# Nanobody swaps against the helical face of LYR motif-containing protein 5A

A glutamate stood out at the binding site of LYR motif-containing protein 5A from leotiomyceta, its charge set in a helix among tyrosine, valine, isoleucine and leucine side chains.

Target sequence: MSSSTSLRHQVIRIYKELLYLGREYPLGYDYFRPRLHKAFSSKANLTSETEIKKGIESAEYVKKEIEALYYLKRYRALKQRYSTPQ

Starting nanobody (VHH): EVQLVESGGGLVQPGRSLTLSCAASGFTIKDLIMGWYRQAPGKQRELVAAIVGGSIHYADSVKGRFTISRDNAKNSIYLQMNSLRPEDTALYYCAAIEISKLAAYWGQGTQVTVSS

Computed backbone of the complex, before any changes:
């Protein structure tokens, strides 16, 4: 139904967002992608709406922590890029 | 069971140094994102330093004063804090992120107080 479809879209969204973040992972995308795939595949059998929501919350939390790491890195990189005259 | 245990906090005068330790048990830290966070009263928790693989990152507020390191043989990370200032006063947490489980692990925190 509408709730279940919405949760499926949220799972797909957060998975895609994490894949994008993994492109810059310090150990490389070849390290990150299989581990992310394993994490989502291991949760693919969840049918409980409560358990699916917990999985989404966990993924959102991990995303925020990776973004915090990248903020330190990206701020430095963006500063250099945008501080250079065009 | 999975645990992160911080130690080394205390009360110190401005300009002094402290070393924080974080020992992990129940998992191997070698390839994980490991970080030190701090939270001062009334403020949001902030990432202070992080290590993942050979990559090390610091918040601007501590760069040049703090050094994160990892000892894989002891399954531990450390935070060397030099030239401490009153604004460094906070509860310091060790954290680990495991991508393959979409999991974040946190210690209980160790208090650092920098005061005359």
């Amino acid at each position: 139904m509408s709730s279940s479809t919405s949760l499926r879209h949220q799972v797909i969204r957060i998975y895609k967002e994490l894949l994008y973040l993994g492109r810059e992972y310090p150990l490389g995308y070849d390290y990150f992608r299989p581990r992310l795939h394993k994490a989502f595949s291991s949760k693919a059998n969840l049918t409980s709406e409560t358990e699916i929501k917990k999985g989404i919350e966990s993924a959102e939390y991990v995303k925020k922590e990776i973004e915090a790491l990248y903020y330190l890195k990206r701020y430095r990189a963006l500063k250099q890029r945008y501080s250079t005259p065009q | 069971e999975v645990q992160l245990v911080e130690s080394g906090g205390g009360l110190v005068q401005p300009g002094r140094s402290l070393t924080l330790s974080c020992a992990a048990s129940g998992f191997t830290i070698k390839d994980l994102i490991m970080g030190w966070y701090r939270q001062a009263p009334g403020k949001q928790r902030e990432l202070v330093a992080a290590i993942v693989g050979g990559s090390i990152h610091y918040a601007d507020s501590v760069k040049g004063r703090f050094t994160i390191s990892r000892d894989n043989a002891k399954n531990s990370i450390y935070l060397q804090m030099n030239s401490l200032r009153p604004e460094d006063t906070a509860l310091y947490y060790c954290a680990a992120i495991e991508i393959s489980k979409l999991a974040a692990y946190w210690g209980q925190g160790t208090q650092v107080t920098v005061s005359s």

Every complex described here was modeled, and each binding outcome was predicted from those models, not measured. Residues are numbered sequentially along each chain, without an antibody numbering scheme.

In the starting model, that glutamate, target Glu65, met binder Tyr37, Arg45 and Ile97. The binder's CDR3 laid Ile99 and Leu102 against a largely hydrophobic surface, while CDR1 and CDR2 covered the target loop from Tyr25 to Leu27. A script made each candidate from the template, meaning the best design up to that point.

## 1. G53W/I97H/S100K/L102Y

The swaps G53W/I97H/S100K/L102Y gave a large predicted loss. In the template, binder Ile97 and Leu102 both leaned on target Val62, Ser100 met target Arg35, and Gly53 grazed target Leu27. The candidate could not be placed reliably. Crowding by the new rings was plausible, but no single swap could be blamed.

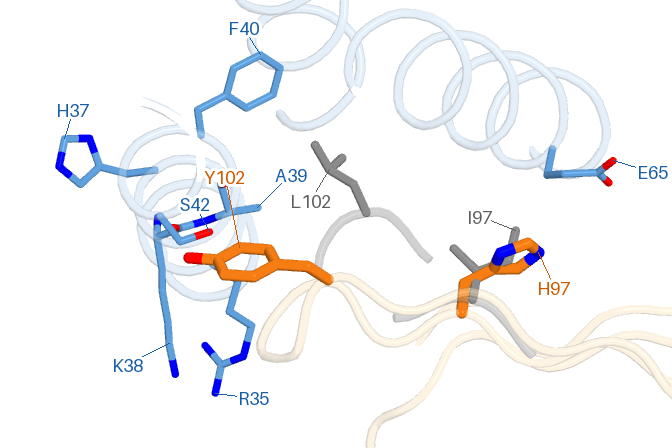
L102Y and I97H laid onto the template's pose near target Ala39, Phe40 and Glu65, with old side chains gray, new ones orange and target residues blue. Here and below, any dashes link polar atoms that lie close in one sampled model; only those that persist from model to model count as bonds in the text.

## 2. A50F/H57Y/S100W

A large predicted loss followed A50F/H57Y/S100W. Binder His57 had rested against target Leu69, Leu72 and Lys73, with binder Ala50 just reaching the first of these. All three swaps added aromatic bulk, perhaps more than the interface could hold, though no dependable pose emerged to show it.

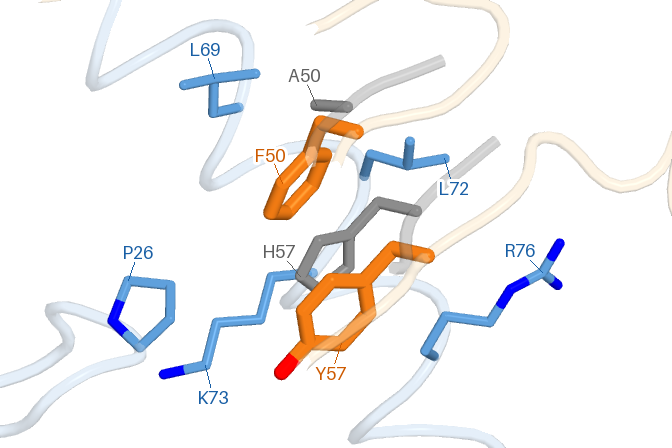
H57Y and A50F beside target Leu69, Leu72 and Lys73.

## 3. G53Y/S55W/H57E/I99L

Combining G53Y/S55W/H57E/I99L produced a large predicted loss. Binder Ile99 had sat among target Tyr25, Phe32, Arg35 and Leu36. Leucine preserved its hydrophobicity but moved the branch point, while CDR2 acquired two rings and a negative charge. The resulting complex was too uncertain to reveal which change mattered.

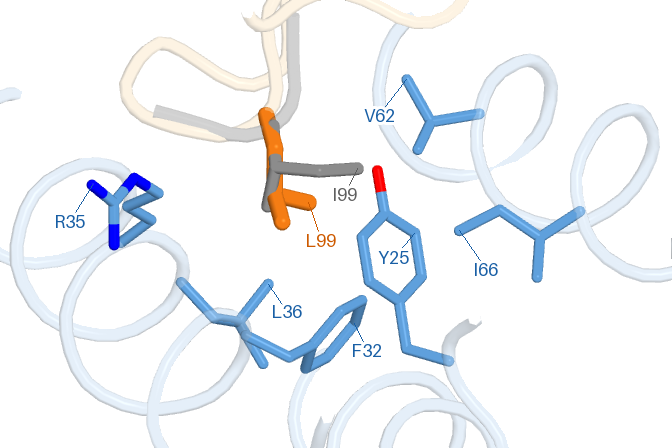
I99L among target Tyr25, Phe32, Arg35 and Leu36.

## 4. L32Y

On its own, L32Y in CDR1 brought a predicted loss. Neither leucine nor tyrosine held a consistent contact with the target. Elsewhere, the salt bridge from binder Arg45 to target Glu65 disappeared, but the contacts did not show how the swap might have caused that.

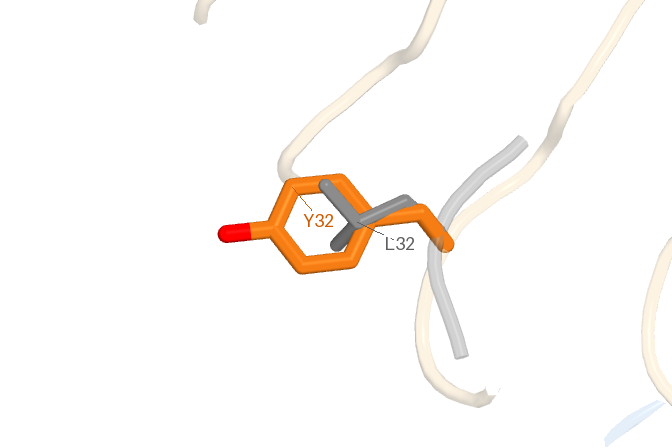
L32Y, with no target residue near enough to draw.

## 5. S100L

The CDR3 swap S100L led to a predicted loss. Leucine kept serine's contact with target Arg35 and also reached Lys38, while binder Asp60 gained a hydrogen bond to target Tyr75. However, binder Val52 and Ser55 let go of target Tyr25 and Pro26, respectively. The added contacts may have come at the expense of the hold on that loop.

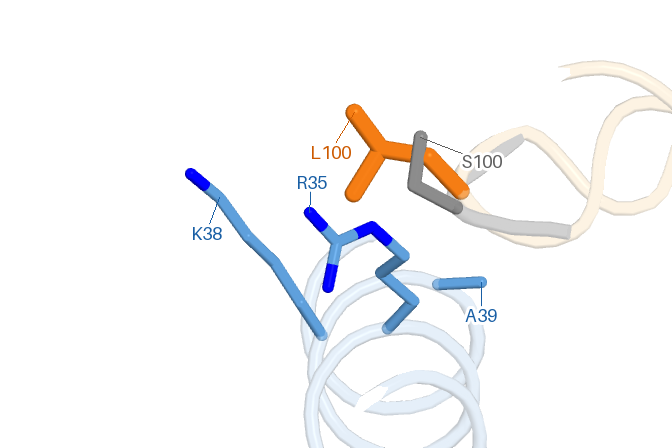
S100L next to target Arg35, Lys38 and Ala39.

## 6. S55R

With S55R in CDR2, the predicted loss was large. The small serine had fitted against target Pro26, whereas the arginine candidate had no trustworthy placement. A long cationic side chain may have been too bulky here, or unwelcome near target Lys73.

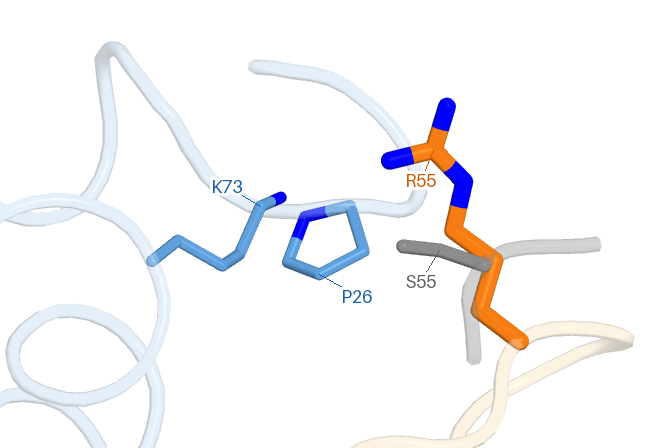
S55R near target Pro26 and Lys73.

## 7. Y58F

Y58F left predicted binding about unchanged and was not kept. Either ring at this CDR2 position only brushed target Leu72, suggesting that the hydroxyl contributed little. Binder Asp60 and Leu102 picked up contacts with target Tyr75 and Lys43, respectively, while binder Arg45 lost its salt bridge.

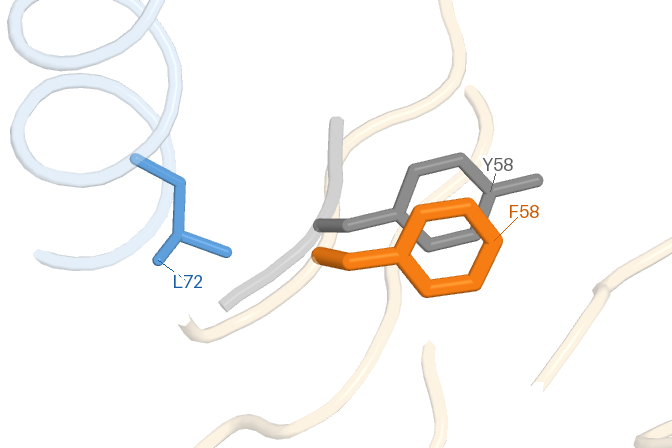
Y58F beside target Leu72.

## 8. L102W

The single swap L102W caused a large predicted loss. The CDR3 leucine had nestled among target Ala39, Phe40, Ala59 and Val62, and tryptophan yielded no reliable complex. This hydrophobic pocket probably lacked room for an indole, a reading consistent with the tyrosine in candidate 1.

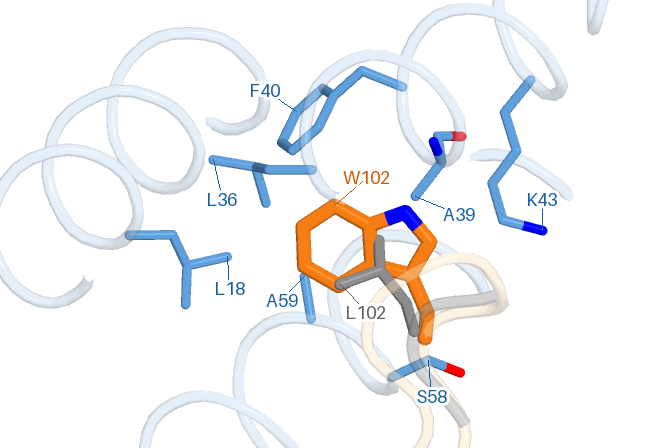
L102W among target Leu18, Leu36, Ala39, Phe40 and Ala59.

## 9. D31G/G54D/H57N

D31G/G54D/H57N was roughly neutral in the prediction, so the starting design remained the template. Binder Gly31 kept the backbone hydrogen bond to target Tyr31 but lost aspartate's packing against that residue and Leu27. Binder Asn57 retained target Leu72 and Lys73 while releasing Leu69, and position 54 stayed clear of the target. The lost contacts were either minor or offset.

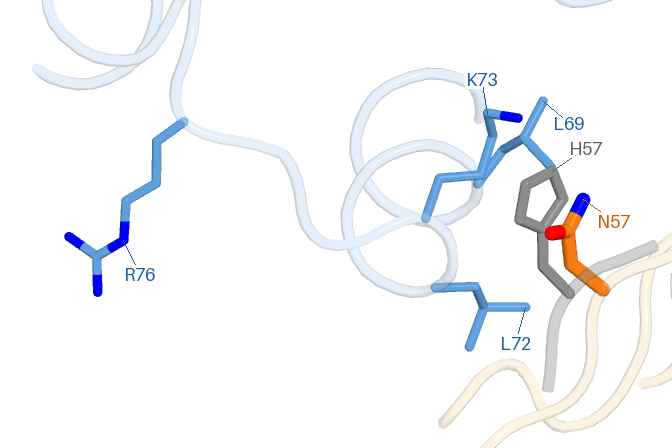
H57N facing target Leu69, Leu72, Lys73 and Arg76.

## 10. G53R/S55W/S100A

For G53R/S55W/S100A, the result was a large predicted loss. Binder Gly53 and Ser55 had lain by target Leu27 and Pro26, and Ser100 by target Arg35. New contacts could not be assigned with confidence. Alongside candidates 3 and 6, this suggested that the CDR2 turn accommodated large side chains poorly.

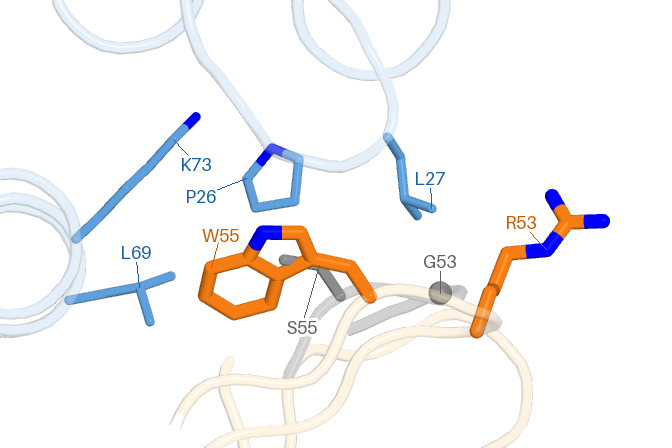
S55W and G53R near target Pro26 and Leu27.

## 11. H57N/A103E/A104S

H57N/A103E/A104S delivered a predicted gain and became the template. Binder Ala104 had touched target Tyr61, and serine instead hydrogen-bonded to target Glu65, which gave up its polar links to binder Tyr37 and Arg45. Binder Leu102 traded target Ala59 for Leu18 and Leu36, while Glu103 only skimmed target Ser58 and Val62.

Binder Asn57 made the same contacts as in the neutral candidate 9. That pointed toward the CDR3 pair, where a hydroxyl suited the target's carboxylate, but no swap was isolated.

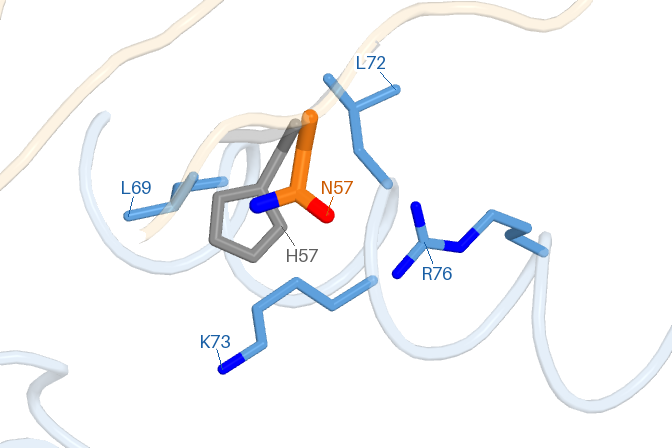
H57N alongside target Leu69, Leu72, Lys73 and Arg76.

## 12. L32Y

Repeated on the new template, L32Y registered a predicted loss. Binder position 32 had no lasting target contact before or after, so the contacts left the result unexplained.

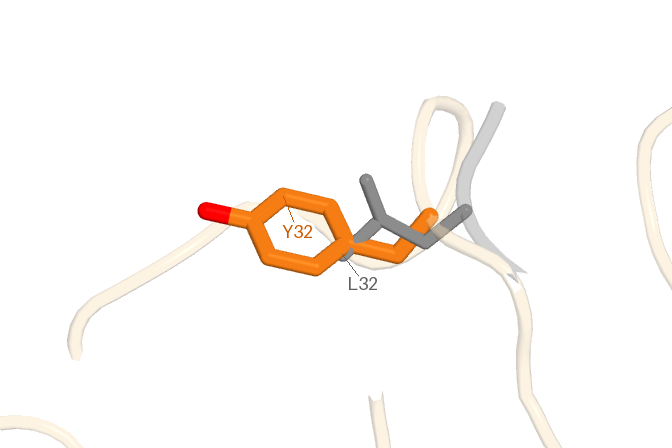
L32Y, with no target residue within drawing distance.

## 13. I97W/I99L/E103S/S104K

The CDR3 set I97W/I99L/E103S/S104K incurred a large predicted loss. It replaced both binder Ile97, which lay against target Val62 and Glu65, and Ser104, that glutamate's hydrogen-bond partner, with much longer side chains. It also reshaped Ile99 beside target Phe32. With no credible pose, overcrowding remained only an inference.

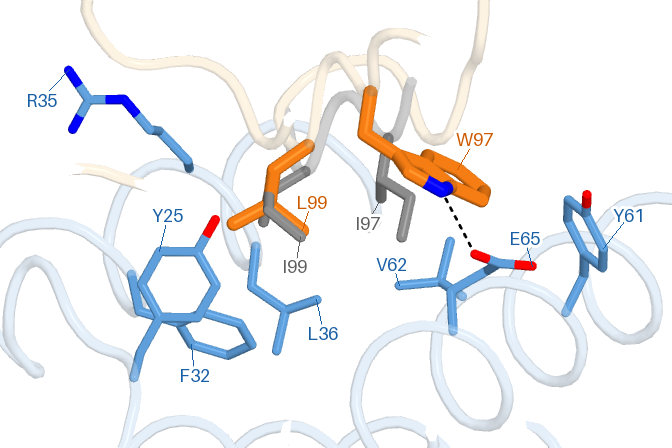
I99L and I97W near target Tyr25, Phe32, Val62 and Glu65.

## 14. D31N/V52Y/G53Y

A large predicted loss came with D31N/V52Y/G53Y. Binder Tyr52 added target Tyr25 to valine's contacts with Pro26 and Leu27, and binder Tyr53 settled against target Leu27. Binder Asn31 made a backbone hydrogen bond to target Tyr31 in place of aspartate's packing. These contacts did not account for the loss, and showed that fuller coverage of the loop was no guarantee of improvement.

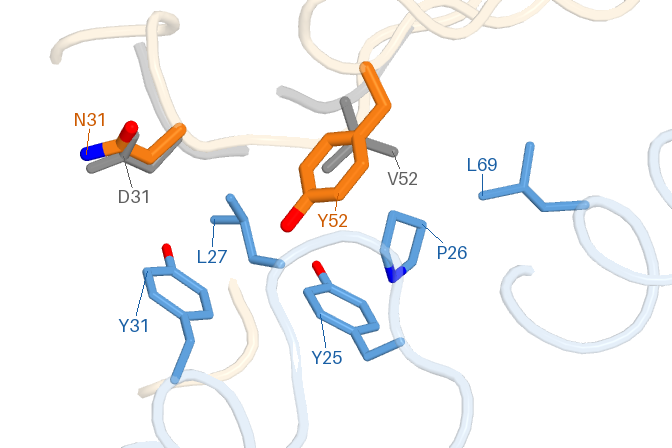
V52Y and D31N against target Tyr25, Pro26, Leu27 and Tyr31.

## 15. D31G/G54D/E103G/S104A

D31G/G54D/E103G/S104A ended in a large predicted loss. Binder Ala104 returned to target Tyr61, forfeiting serine's hydrogen bond to target Glu65. Binder Leu102 regained target Ala59 but lost Leu18, Leu36 and a backbone hydrogen bond to Ser58. Backbone bonds from binder Gly31 to target Tyr25 and Tyr31 evidently did not compensate. Since D31G/G54D had been tolerated in candidate 9, the CDR3 swaps were the likelier cause.

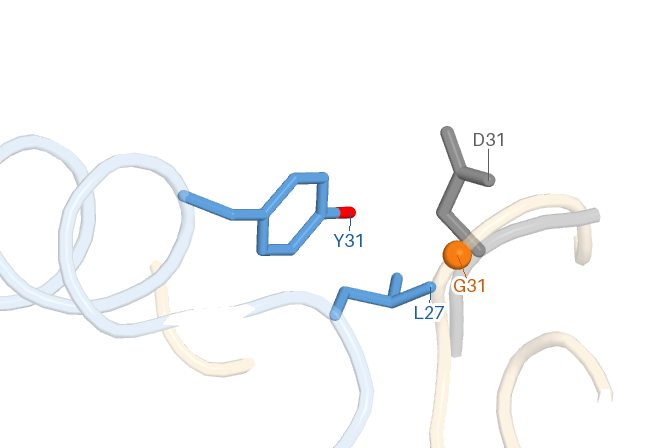
D31G beside target Leu27 and Tyr31.

## 16. S55L/I97N/S100D

The prediction for S55L/I97N/S100D was a large loss. Binder Asn97 hydrogen-bonded to target Glu65 but gave up isoleucine's contact with Val62. Binder Leu55 and Asp100 kept their predecessors' partners, target Pro26 and Arg35. Meanwhile, binder Ile99 parted from target Tyr25, and Leu102 from target Leu18. One added hydrogen bond may have been a poor trade for hydrophobic packing across CDR3.

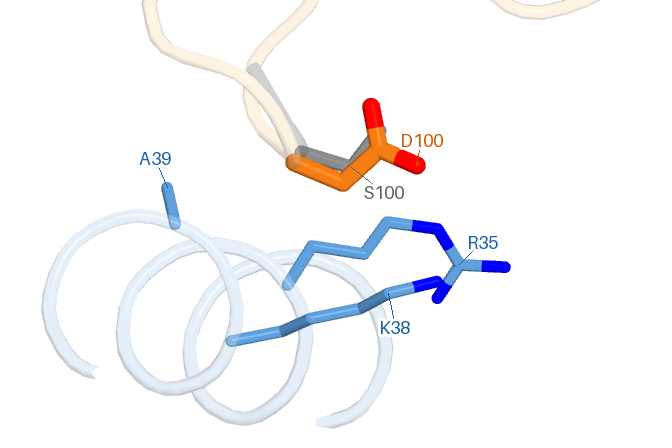
S100D close to target Arg35, Lys38 and Ala39.

## 17. I33F

I33F alone earned a predicted gain and was carried forward. In the template, this CDR1 isoleucine had touched target Tyr25, whereas phenylalanine lay against target Glu65 and Leu69. Binder Tyr37 recovered its hydrogen bond and packing with that glutamate, and binder Ser100 formed a backbone-to-backbone hydrogen bond with target Ala39. The broad ring probably filled space along the helix and helped seat its neighbors.

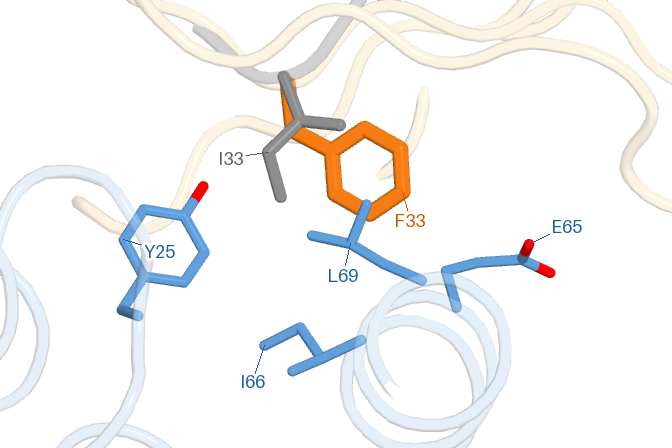
I33F among target Tyr25, Glu65, Ile66 and Leu69.

## 18. L32Y/G54D/I97V/K101R

Together, L32Y/G54D/I97V/K101R gave a predicted gain, and all four entered the template. Binder Lys101 had only grazed target Ala39 and Lys43, but Arg101 made a backbone hydrogen bond to the latter. The smaller Val97 still met target Val62 and Glu65. That glutamate regained a hydrogen bond from binder Ser104 while losing contact with binder Tyr37 and Trp106.

Binder Tyr32 and Asp54 made no consistent target contact. L32Y had twice been unfavorable alone, so it may have been a passenger or behaved differently here. The credit belonged to the set.

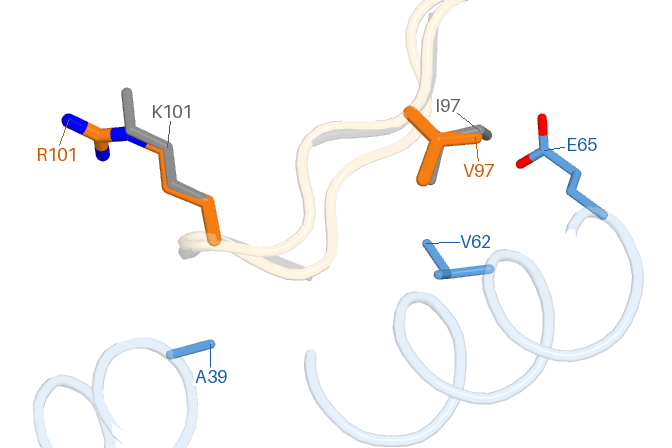
I97V and K101R with target Ala39, Val62 and Glu65.

## 19. I56E/I99Y/L102M

I56E/I99Y/L102M resulted in a large predicted loss. Binder Tyr99 hydrogen-bonded to target Tyr25 and reached Tyr31, Val62 and Ile66, but left Leu36. Binder Met102 lacked leucine's contacts with target Leu18 and Ala59, and Glu56 lost a marginal touch on target Arg76. Binder Asp31, Phe33 and Val52 also shed contacts, hinting that the altered CDR3 had unsettled the other loops.

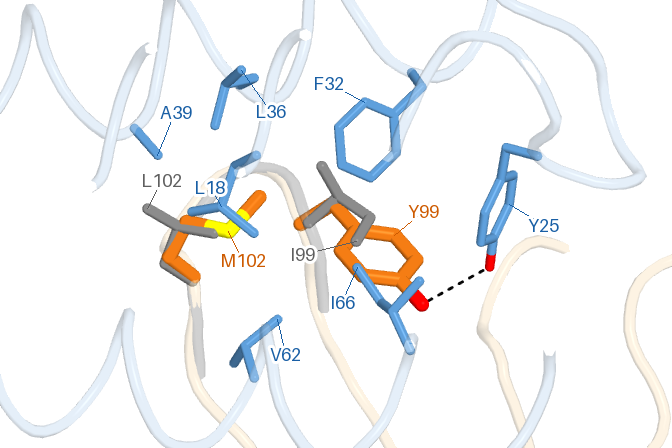
L102M and I99Y among target Leu18, Tyr25, Phe32, Leu36 and Val62.

## The resulting design

Candidate 18 was the best overall, with a confidently modeled interface and a large predicted gain over the start. It carried L32Y/I33F/G54D/H57N/I97V/K101R/A103E/A104S.

Final sequence: EVQLVESGGGLVQPGRSLTLSCAASGFTIKDYFMGWYRQAPGKQRELVAAIVGDSINYADSVKGRFTISRDNAKNSIYLQMNSLRPEDTALYYCAAVEISRLESYWGQGTQVTVSS

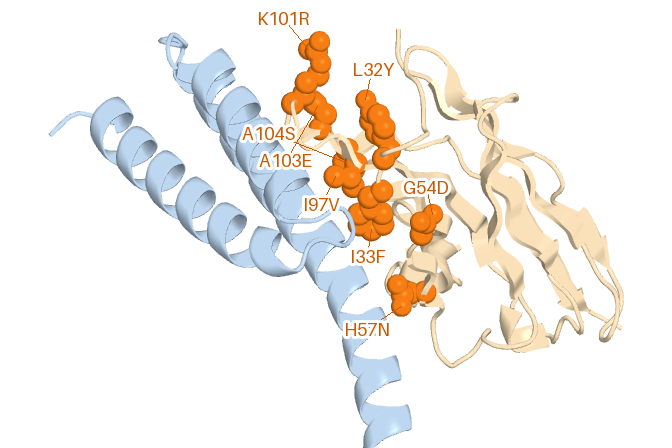
The whole final complex, with the target pale blue, the binder pale orange and side chains that differ from the start as orange spheres.

## What the predictions favored

The predictions favored an aliphatic core in CDR3. Binder Leu102 occupied the pocket formed by target Leu18, Leu36, Ala39, Phe40, Ala59 and Val62. Ile99 lay against target Tyr25 and Phe32, and valine or isoleucine at position 97 covered target Val62. Backbone hydrogen bonds tied binder residues 100, 101 and 102 to target Ala39, Lys43 and Ser58.

Around target Glu65, the preferred designs offered a small hydrogen-bond donor, Ser104, and an aromatic ring, Phe33, which also covered target Leu69. Compact CDR2 residues, Val52, Gly53 and Ser55, suited the target's loop. Toward the end of the site, binder Asn57 hydrogen-bonded to target Arg76 and binder Asp60 paired with target Lys79, though neither link was tested alone.

The clearest things to avoid were tryptophan at binder position 102 and arginine at 55, followed by leucine at 100 and a lone tyrosine swap at 32. Combinations placing large side chains at 52, 53 or 55, polar or aromatic ones at 97, or leucine or tyrosine at 99 also brought predicted losses. Across these models, a close fit appeared to count for more than extra contacts.